Changing a nanobody against a Bdellovibrio Mrr domain protein

The target is a restriction endonuclease type IV Mrr domain-containing protein from Bdellovibrio: MVVLPLWREGLFMVQFLLSTLLSVSAAQAKDIRPLFDALADSGARYEIVGTVCEQVAKLNLEQDYPAPDYYVVTGIYYGNKKHVIGELDVVVFKSSDNKAVLVGEVKCWTNLSSARSKAMDQRQRFKAALSNGGGLIMGCTSQQTGCSFSKKNFKAVEKFVSISQDGGEKRGFDMTLGYSLEEMMVLREQLMQCQQRGECERP

The starting nanobody, numbered sequentially rather than by an antibody scheme, is: QVQLQESGGGLVQPGGSLRLSCAASGFTISGRALRWYRQAPGEEREFVAFISGKDGRTNYADSVKGRFTISRDNGKNTLYLQMNSLKPEDTAVYFCVASNENNRYSWGQGTQVTVSS

The two are predicted to dock like this:
Amino acid sequence: MVVLPLWREGLFMVQFLLSTLLSVSAAQAKDIRPLFDALADSGARYEIVGTVCEQVAKLNLEQDYPAPDYYVVTGIYYGNKKHVIGELDVVVFKSSDNKAVLVGEVKCWTNLSSARSKAMDQRQRFKAALSNGGGLIMGCTSQQTGCSFSKKNFKAVEKFVSISQDGGEKRGFDMTLGYSLEEMMVLREQLMQCQQRGECERP
Amino acid sequence: QVQLQESGGGLVQPGGSLRLSCAASGFTISGRALRWYRQAPGEEREFVAFISGKDGRTNYADSVKGRFTISRDNGKNTLYLQMNSLKPEDTAVYFCVASNENNRYSWGQGTQVTVSS
């Protein structure tokens, strides 16, 4: 019965479940069911701890940068012929010319000050790689169509942002996911279990 | 307008068979994961069957394994559930589910299956 209201879009049944959750947990827990529904078929590697937060960042950015004018890619690595130098957690591209308009580093860490420092290091490392005269090899960490990028896709990035779970704004993060670390870890576990049961798309 | 429409439910005797269909309109099912759920009176919705949009892999609830088969016909934009060896415990409203654009689920309105002597 309780699960049925969560599977329908009726406001009455959703409000009943939200009231029950608020009664038990004293008002801090948000309903993550819409995130689960949105990500159940992502096929992302949720056993990797940061993946859930990168996927939620993608969902949030898709609201601000909607298809078909934009598209969002997670997990772009960059490097040279010898090794991978780094990874971009989330990138927004304009569909008309495939130019990146936003590059984001996503951190869901207990220690948000350390996470912010790491995100800034990653940002500066990528900016340095763009500025060097040498070639830059880029690709996606997952198999996806259209993953052919080079420095020219990144010549006019408008924004470099750092993204964290809620609370990071007080530690200098540019954006938050709108959910706590605990909520993100519950979502991750649900998605992993769904994949293990064979009820969701797998990597 | 995005829509899923189930059909093929009805009254059947134990041991009998039914084939449910779910026609999609307003979006294409090709490449999407598709699911069947069911709900008996007074119970919560339960998972029945899954078919992957990536590679066609299927999975079933333990209670229906070996008796039910999920399939799809992308050309007809339709999902199927073949139900064999039906039992009274299979009596429920059956719903098809697909992801649509913006990663929201679309649900059908359901079709009743009644297994009774």
């Amino acid at each position: 019965m309780v699960v049925l209201p969560l599977w329908r879009e009726g406001l009455f049944m959703v409000q009943f479940l939200l009231s029950t959750l608020l009664s038990v947990s004293a008002a801090q827990a948000k309903d993550i069911r819409p995130l689960f529904d949105a990500l159940a078929d992502s096929g992302a590697r949720y056993e990797i701890v940061g993946t859930v937060c990168e996927q939620v960042a993608k969902l949030n950015l898709e609201q601000d940068y909607p298809a078909p004018d934009y598209y969002v890619v997670t997990g772009i690595y960059y490097g040279n012929k010898k090794h991978v130098i780094g990874e971009l957690d989330v990138v927004v591209f304009k569909s008309s010319d495939n130019k990146a308009v936003l590059v984001g580093e996503v951190k869901c860490w207990t220690n948000l000050s350390s996470a912010r420092s790491k995100a800034m290091d990653q940002r500066q490392r990528f900016k340095a790689a763009l500025s060097n005269g040498g070639g830059l090899i880029m690709g996606c960490t997952s198999q996806q169509t259209g993953c052919s990028f080079s420095k020219k896709n990144f010549k006019a990035v408008e924004k470099f942002v750092s993204i964290s779970q809620d609370g990071g704004e007080k530690r200098g993060f540019d954006m938050t996911l709108g959910y706590s670390l605990e909520e993100m870890m519950v979502l991750r576990e649900q998605l992993m279990q769904c994949q293990q049961r064979g009820e969701c798309e797998r990597p | 307008q995005v829509q899923l429409q189930e059909s093929g439910g009805g009254l059947v005797q134990p041991g009998g068979s039914l084939r449910l269909s779910c026609a999609a309109s307003g979006f294409t099912i090709s490449g999407r994961a598709l699911r069947w759920y069911r709900q008996a009176p007074g119970e919560e919705r339960e998972f029945v069957a899954f078919i992957s949009g990536k590679d066609g892999r299927t999975n079933y609830a333990d209670s229906v394994k070996g008796r039910f088969t999920i399939s799809r016909d992308n050309g007809k934009n339709t999902l199927y559930l073949q139900m064999n060896s039906l039992k009274p415990e299979d009596t429920a409203v059956y719903f098809c589910v697909a992801s649509n654009e913006n990663n929201r689920y679309s649900w059908g309105q359901g079709t009743q299956v009644t297994v009774s002597s």

Every structure and binding effect described here is computed, and none has been measured.

1. The starting design is the first template. In its CDR3 loop, Glu101 has no lasting contact with the target, and Asn103 only grazes target Asp37, Ala38, Leu59 and Glu62. Does E101Q + N103K give the target a stronger partner? Result: Yes, a stronger one is predicted, and this variant becomes the template. The binder repositions, and Lys103 forms a salt bridge with Glu62, rests against Ala38 and hydrogen-bonds to it backbone to backbone. Gln101 still makes no stable contact. The new charge pair is a plausible cause, though neither change is tried alone.

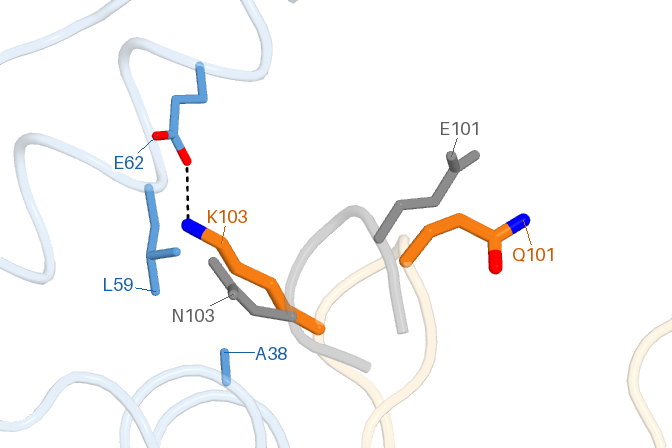
E101Q + N103K near target Ala38, Leu59 and Glu62, with old side chains in gray, new ones in orange and target residues in blue. Throughout, dashed lines are the polar contacts of just the one model drawn; a bond that most other predictions lack is treated as absent in the text.

2. Binder Lys54, in CDR2, lies against target Glu201, hydrogen-bonds to it through its own backbone, and also bonds to the backbone of target Arg202. What would you expect K54D to do to binding? Result: Probably weaken it, by the prediction, so the template stays. Asp54 loses these contacts and puts a negative charge beside Glu201, where it is likely repelled.

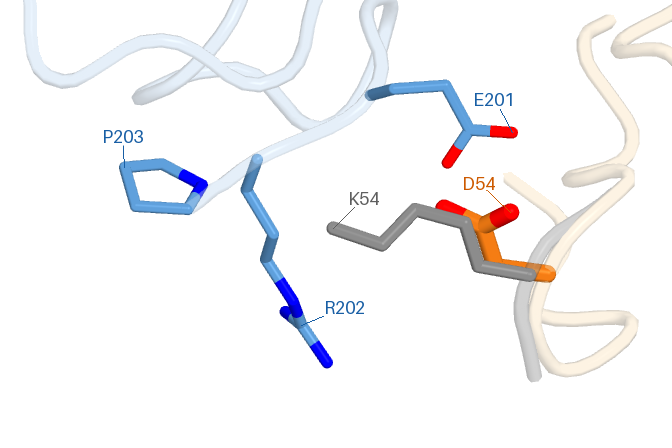
K54D with target Glu201, Arg202 and Pro203.

3. The template still has Lys54 against target Glu201 and bonded to the Arg202 backbone. True or false: K54R costs the binder some of its binding? Result: False; predicted binding is retained at about the same level, and the template keeps lysine. Arg54 also lies along Glu201 and hydrogen-bonds to the backbones of target Arg202 and Ser42. Either long, positive side chain seems to serve.

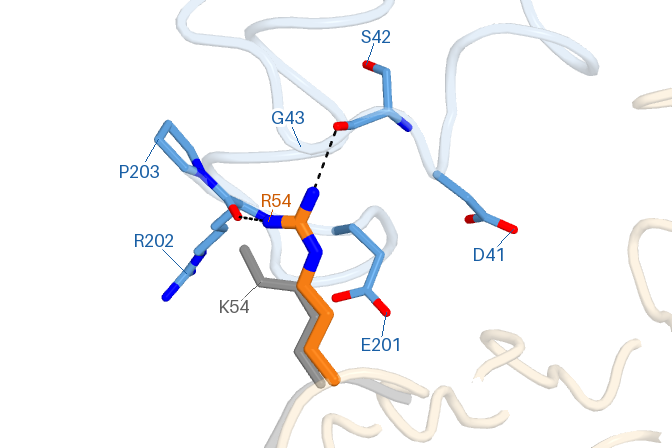
K54R with target Ser42, Glu201, Arg202 and their neighbors.

4. Binder Arg35, in CDR1, forms a salt bridge with target Asp41 and a hydrogen bond to the target's Glu199 backbone. Binder Arg57, in CDR2, sits near the similarly charged target Arg202. Where does R35F + R57Q stand relative to the template? Result: Far behind in predicted binding, and it is dropped. The variant cannot be placed reliably on the target, so its contacts are unknown. Phenylalanine can make neither of Arg35's polar links, which makes it the likelier cause, but R57Q may contribute.

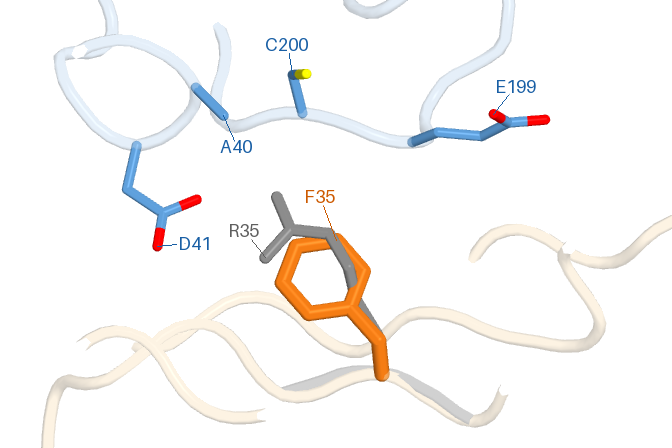
R35F, laid onto the template's pose, with target Ala40, Asp41, Glu199 and Cys200.

5. Consider binder Lys54 again, with its contacts to target Glu201 and the Arg202 backbone. How would you summarize the effect of K54M on binding? Result: Reduced binding is predicted, and lysine stays. Met54 keeps both contacts with Glu201 but loses the bond to Arg202. Together with the aspartate and arginine variants, this suggests that the position needs a positive, hydrogen-donating tip as well as length.

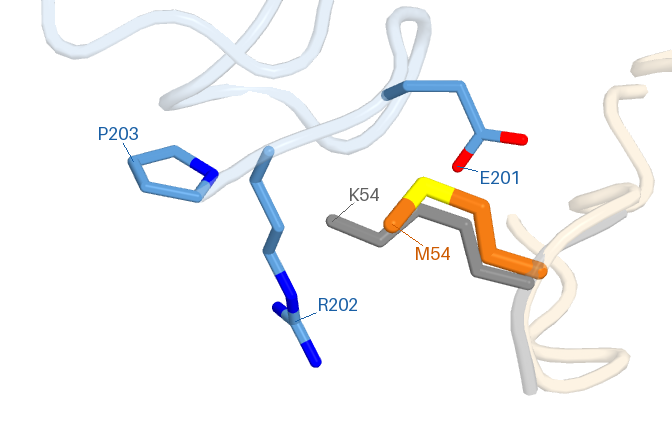
K54M with target Glu201, Arg202 and Pro203.

6. Binder Tyr105, in CDR3, leans on Asp37 in a target helix. Does Y105R make a stronger partner than the template? Result: Yes, it is modelled as stronger and becomes the template. Arg105 keeps the close contact with Asp37 and adds a salt bridge to it. The gain probably comes from meeting this acidic residue with an opposite charge.

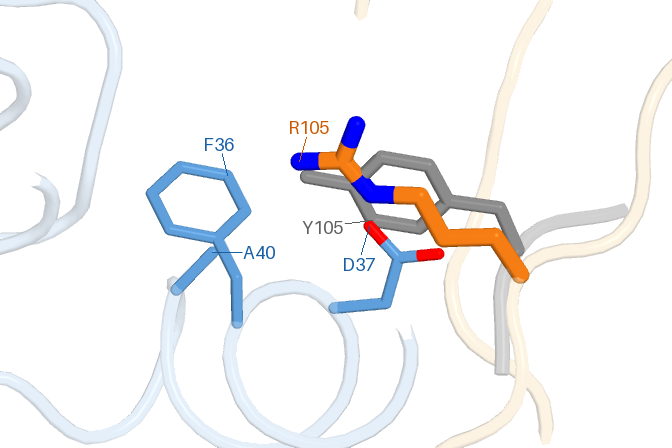
Y105R with target Phe36, Asp37 and Ala40.

7. Binder Phe50, in CDR2, lies across the target's loop residues Glu199, Cys200 and Glu201. What is F50Y likely to do to binding? Result: Weaken it greatly, according to the prediction, so phenylalanine stays. Tyr50 touches target Gly198, Glu199 and Cys200 and hydrogen-bonds to both the backbone and the side chain of Glu201. These contacts look favorable and do not explain the loss. One possibility is that burying the hydroxyl costs more than its bonds repay.

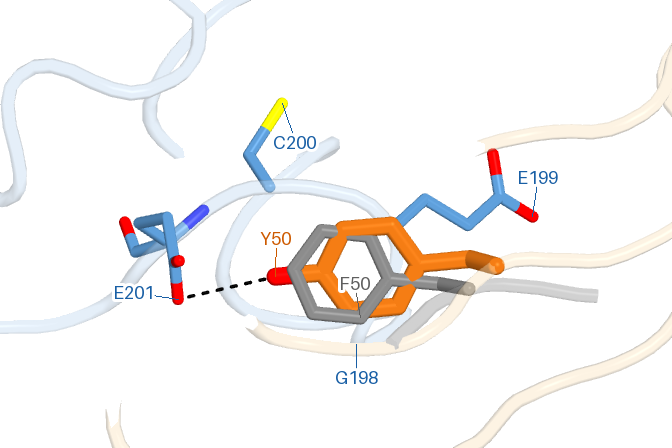
F50Y with the target loop from Gly198 to Glu201.

8. Binder Phe50 covers target Glu199 to Glu201, while binder Arg105 pairs with target Asp37. True or false: F50N + R105N sacrifices binding? Result: True, much of the predicted binding is lost, and the template stands. In a shifted complex, Asn50 hydrogen-bonds to the target's Glu199 backbone and Asn105 to its Ala38 backbone. Binder Lys54 no longer rests on Glu201, and binder Arg57 leaves Cys200 and Arg202. Fresh contacts elsewhere apparently cannot make up for the missing ring and salt bridge, whose separate costs are unknown.

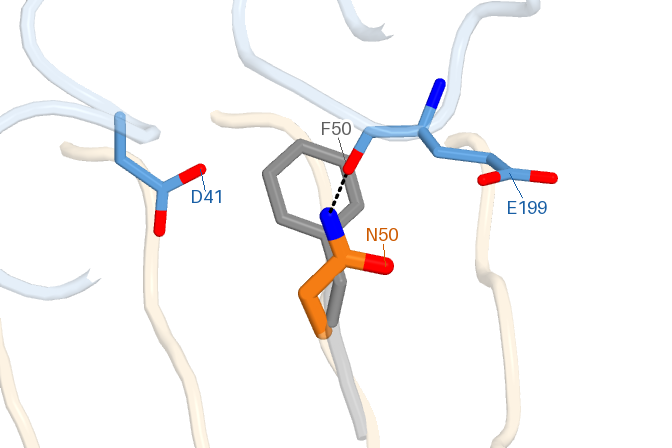
F50N with target Asp41 and Glu199, the old binder laid onto the new pose.

9. Binder Asn59, in CDR2, touches target Gly198 and hydrogen-bonds to the target's Arg197 backbone. Binder Ser99, in CDR3, hydrogen-bonds to target Asp41. Where does N59T + S99T stand against the template? Result: Ahead in computed binding, and both changes are carried forward. Thr59 stays against Gly198 and now bonds to that residue's backbone, Thr99 keeps the bond to Asp41, and binder Lys103 gains contact with target Leu59. Threonine's branched shape may steady these bonds, but the credit cannot be divided between the changes.

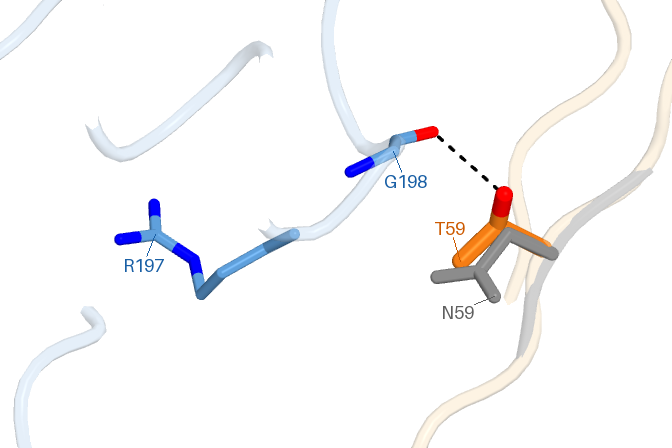
N59T with target Arg197 and Gly198, the old binder laid onto the new pose.

10. In CDR1, binder Ala33 rests against target Glu201, and binder Arg35 links target Asp41 with the Glu199 backbone. What is the consequence of A33G + R35H? Result: Sharply reduced binding in the model, so neither change is kept. Gly33 makes backbone hydrogen bonds to Asp41 and Glu201. His35 still bonds to Glu199 but, being shorter and mostly uncharged, forms no salt bridge. That loss would also fit the R35F variant, although both come with a second change.

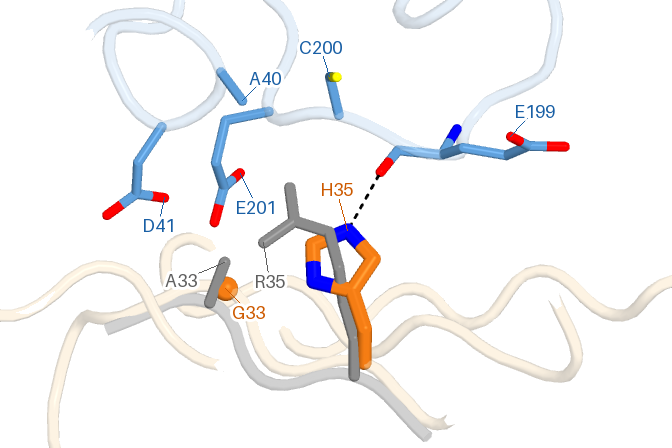
A33G + R35H with target Asp41, Glu199, Glu201 and their neighbors.

11. Binder Ser52, in CDR2, hydrogen-bonds to target Glu201, as binder Thr99 does to target Asp41. Does S52P + T99E offer the target a stronger partner? Result: No, a weaker one is predicted, and the template is unchanged. Pro52 only brushes Glu201, and Glu99 brings its negative charge close to Asp41. Binder Arg57 gains a backbone bond to target Arg202, but this probably cannot offset the lost hydroxyl bonds and the repulsion.

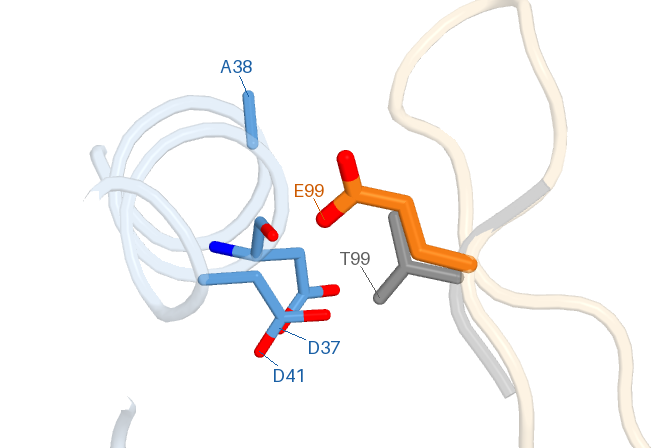
T99E with target Asp37, Ala38 and Asp41.

12. Binder Phe50 spans target Glu199 to Glu201. Binder Lys103 touches target Ala38 and Leu59 and pairs with Glu62, despite the positive target Lys58 nearby. What would you expect from F50N + K103A? Result: A large fall in predicted binding, so the variant is set aside. The binder moves, leaving Asn50 hardly in reach of target Gly198 and Glu199, and Ala103 hardly in reach of Ala38. Binder Arg105 also loses its salt bridge to target Asp37. Shrinking both side chains likely loosens both the loop and helix contacts.

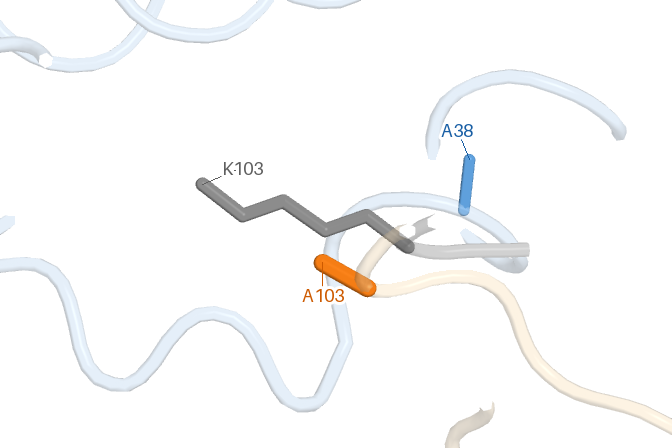
K103A with target Ala38, the old binder laid onto the new pose.

13. Binder Ala33 touches target Glu201, and binder Arg105 is salt-bridged to target Asp37. True or false: A33H + R105K gives up binding? Result: True, the computed loss is large, and the template stays. Lys105 preserves the salt bridge, and His33 presses against target Asp41 and Glu201. Binder Phe50 loses its hold on Glu199 to Glu201, while new salt bridges join binder Asp55 to target Arg202 and binder Arg57 to Glu201. The bulky histidine may push the loop away from Phe50, though a cost from lysine is not excluded.

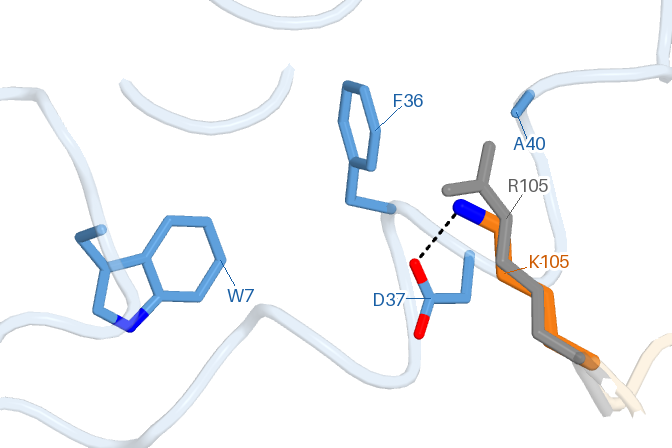
R105K with target Trp7, Phe36, Asp37 and Ala40.

14. Binder Ser52 hydrogen-bonds to target Glu201, and Arg105 pairs with target Asp37. Where does S52E + R105A fall relative to the template? Result: Far behind in predicted binding, and it goes no further. Glu52 forms a salt bridge and a hydrogen bond with target Arg202 but crowds the negative Glu201. Ala105 merely touches Asp37, which pairs instead with binder framework Arg45 as the complex rearranges. Binder Ala33 and Phe50 both lose Glu201, suggesting that the new charge pairs come at the expense of the original fit.

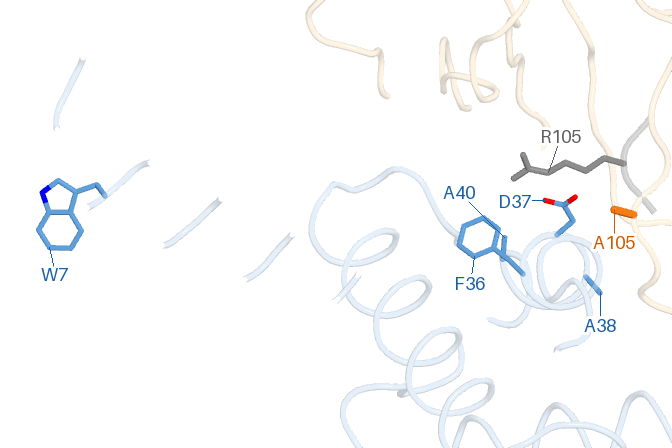
R105A with target Asp37 and nearby Trp7, Phe36, Ala38 and Ala40.

15. Binder Ala33 sits against target Glu201, and binder Gly53, in CDR2, bonds to the same residue through its backbone. How would you sum up A33R + G53L? Result: Greatly reduced binding is predicted, and the template holds. Arg33 touches target Asp41 and forms a salt bridge with Glu201, while Leu53 keeps the backbone bond. However, binder Lys54 slips off Glu201 and binder Lys103 off target Leu59. The space around Glu201 may be too tight for the added bulk, even with a matching charge.

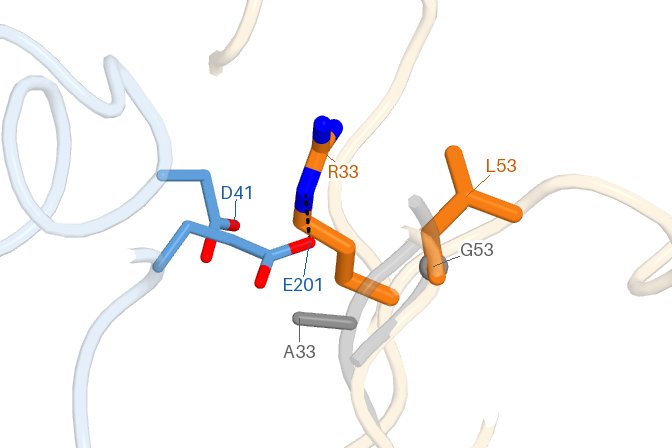
A33R + G53L with target Asp41 and Glu201.

16. Binder Ala33 contacts target Glu201, while binder Lys103 lies by target Ala38, Lys58 and Leu59 and pairs with Glu62. Does A33P + K103Y yield a stronger partner? Result: No, it is modelled as weaker and is not kept. Pro33 touches target Asp41 and Glu201. Tyr103 rests on Ala38, Leu59 and Glu62, avoiding the repulsion from Lys58 but giving up the salt bridge. That trade may be unfavorable, or proline may strain CDR1.

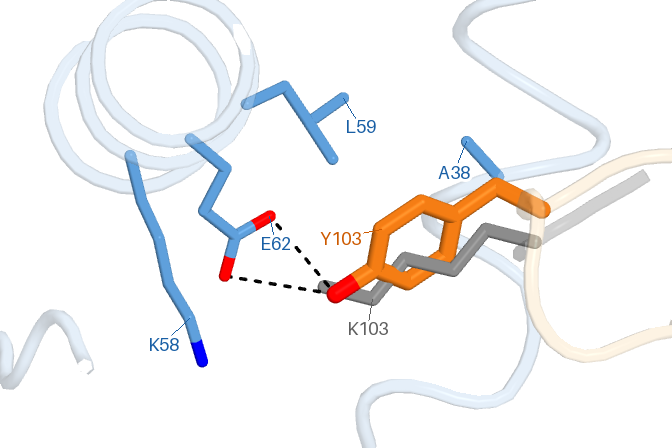
K103Y with target Ala38, Lys58, Leu59 and Glu62.

17. Binder Arg57 hydrogen-bonds to the backbones of target Gly198 and Cys200 and lies against target Arg202 despite their shared charge. What, if anything, would R57Y do to binding? Result: Probably little, as the prediction is about equal, and arginine stays. Tyr57 still lies against Arg202 but loses the hydrogen bonds, while binder Asp55 gains a salt bridge to Arg202. Relief from repulsion and the new charge pair may balance the loss.

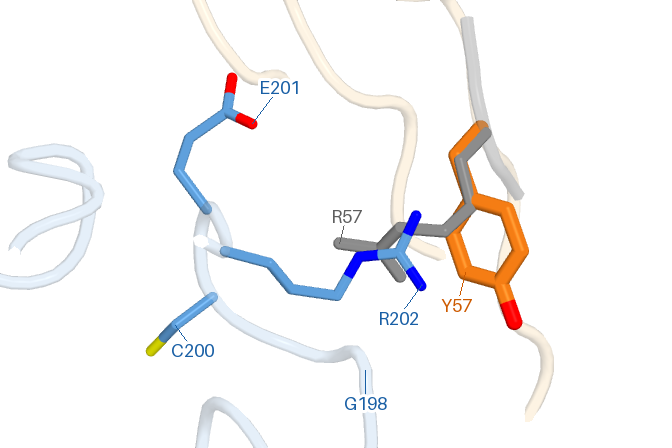
R57Y with target Gly198, Cys200, Glu201 and Arg202.

The best design is the template from variant 9, carrying N59T + S99T + E101Q + N103K + Y105R. It is predicted to bind far better than the starting design, with a confidently modelled interface.

Its sequence is: QVQLQESGGGLVQPGGSLRLSCAASGFTISGRALRWYRQAPGEEREFVAFISGKDGRTTYADSVKGRFTISRDNGKNTLYLQMNSLKPEDTAVYFCVATNQNKRRSWGQGTQVTVSS

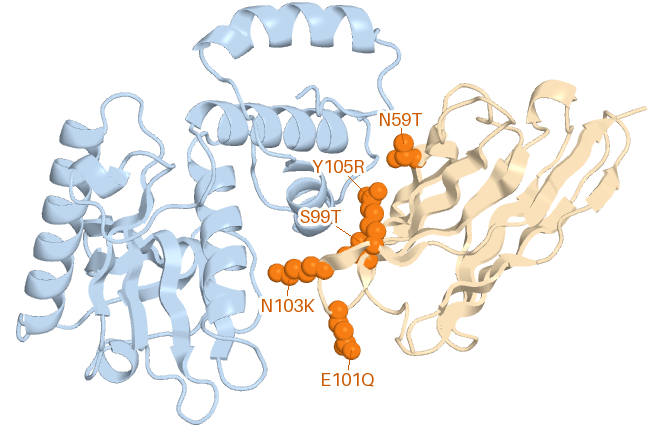
The whole final complex, with the target in pale blue, the binder in pale orange and the side chains that differ from the start as orange spheres.

The predictions favor a binder that meets the target's acidic residues with long, positive side chains: Arg35 for Asp41, Lys103 for Glu62 and Arg105 for Asp37. Of these, only the gain from Arg105 is isolated by a single change. Along the target loop from Gly198 to Arg202, they favor phenylalanine at binder position 50, supported by framework Phe47, and lysine or arginine at 54. Position 57 accepts arginine or tyrosine.

Between these anchors, the favored residues are small. Binder Ala33, Ser52 and Gly53 fit around target Glu201, while Thr59 and Thr99 hydrogen-bond to target Gly198 and Asp41, although all this evidence comes from paired changes. The predictions argue against tyrosine at 50 and against aspartate or methionine at 54. Less directly, they discourage asparagine at 50, bulk at 33 or 53, acids at 52 or 99, and removing the positive charges at 35, 103 and 105. An added hydrogen bond or salt bridge is no assurance of better predicted binding, especially when existing contacts with the loop are lost.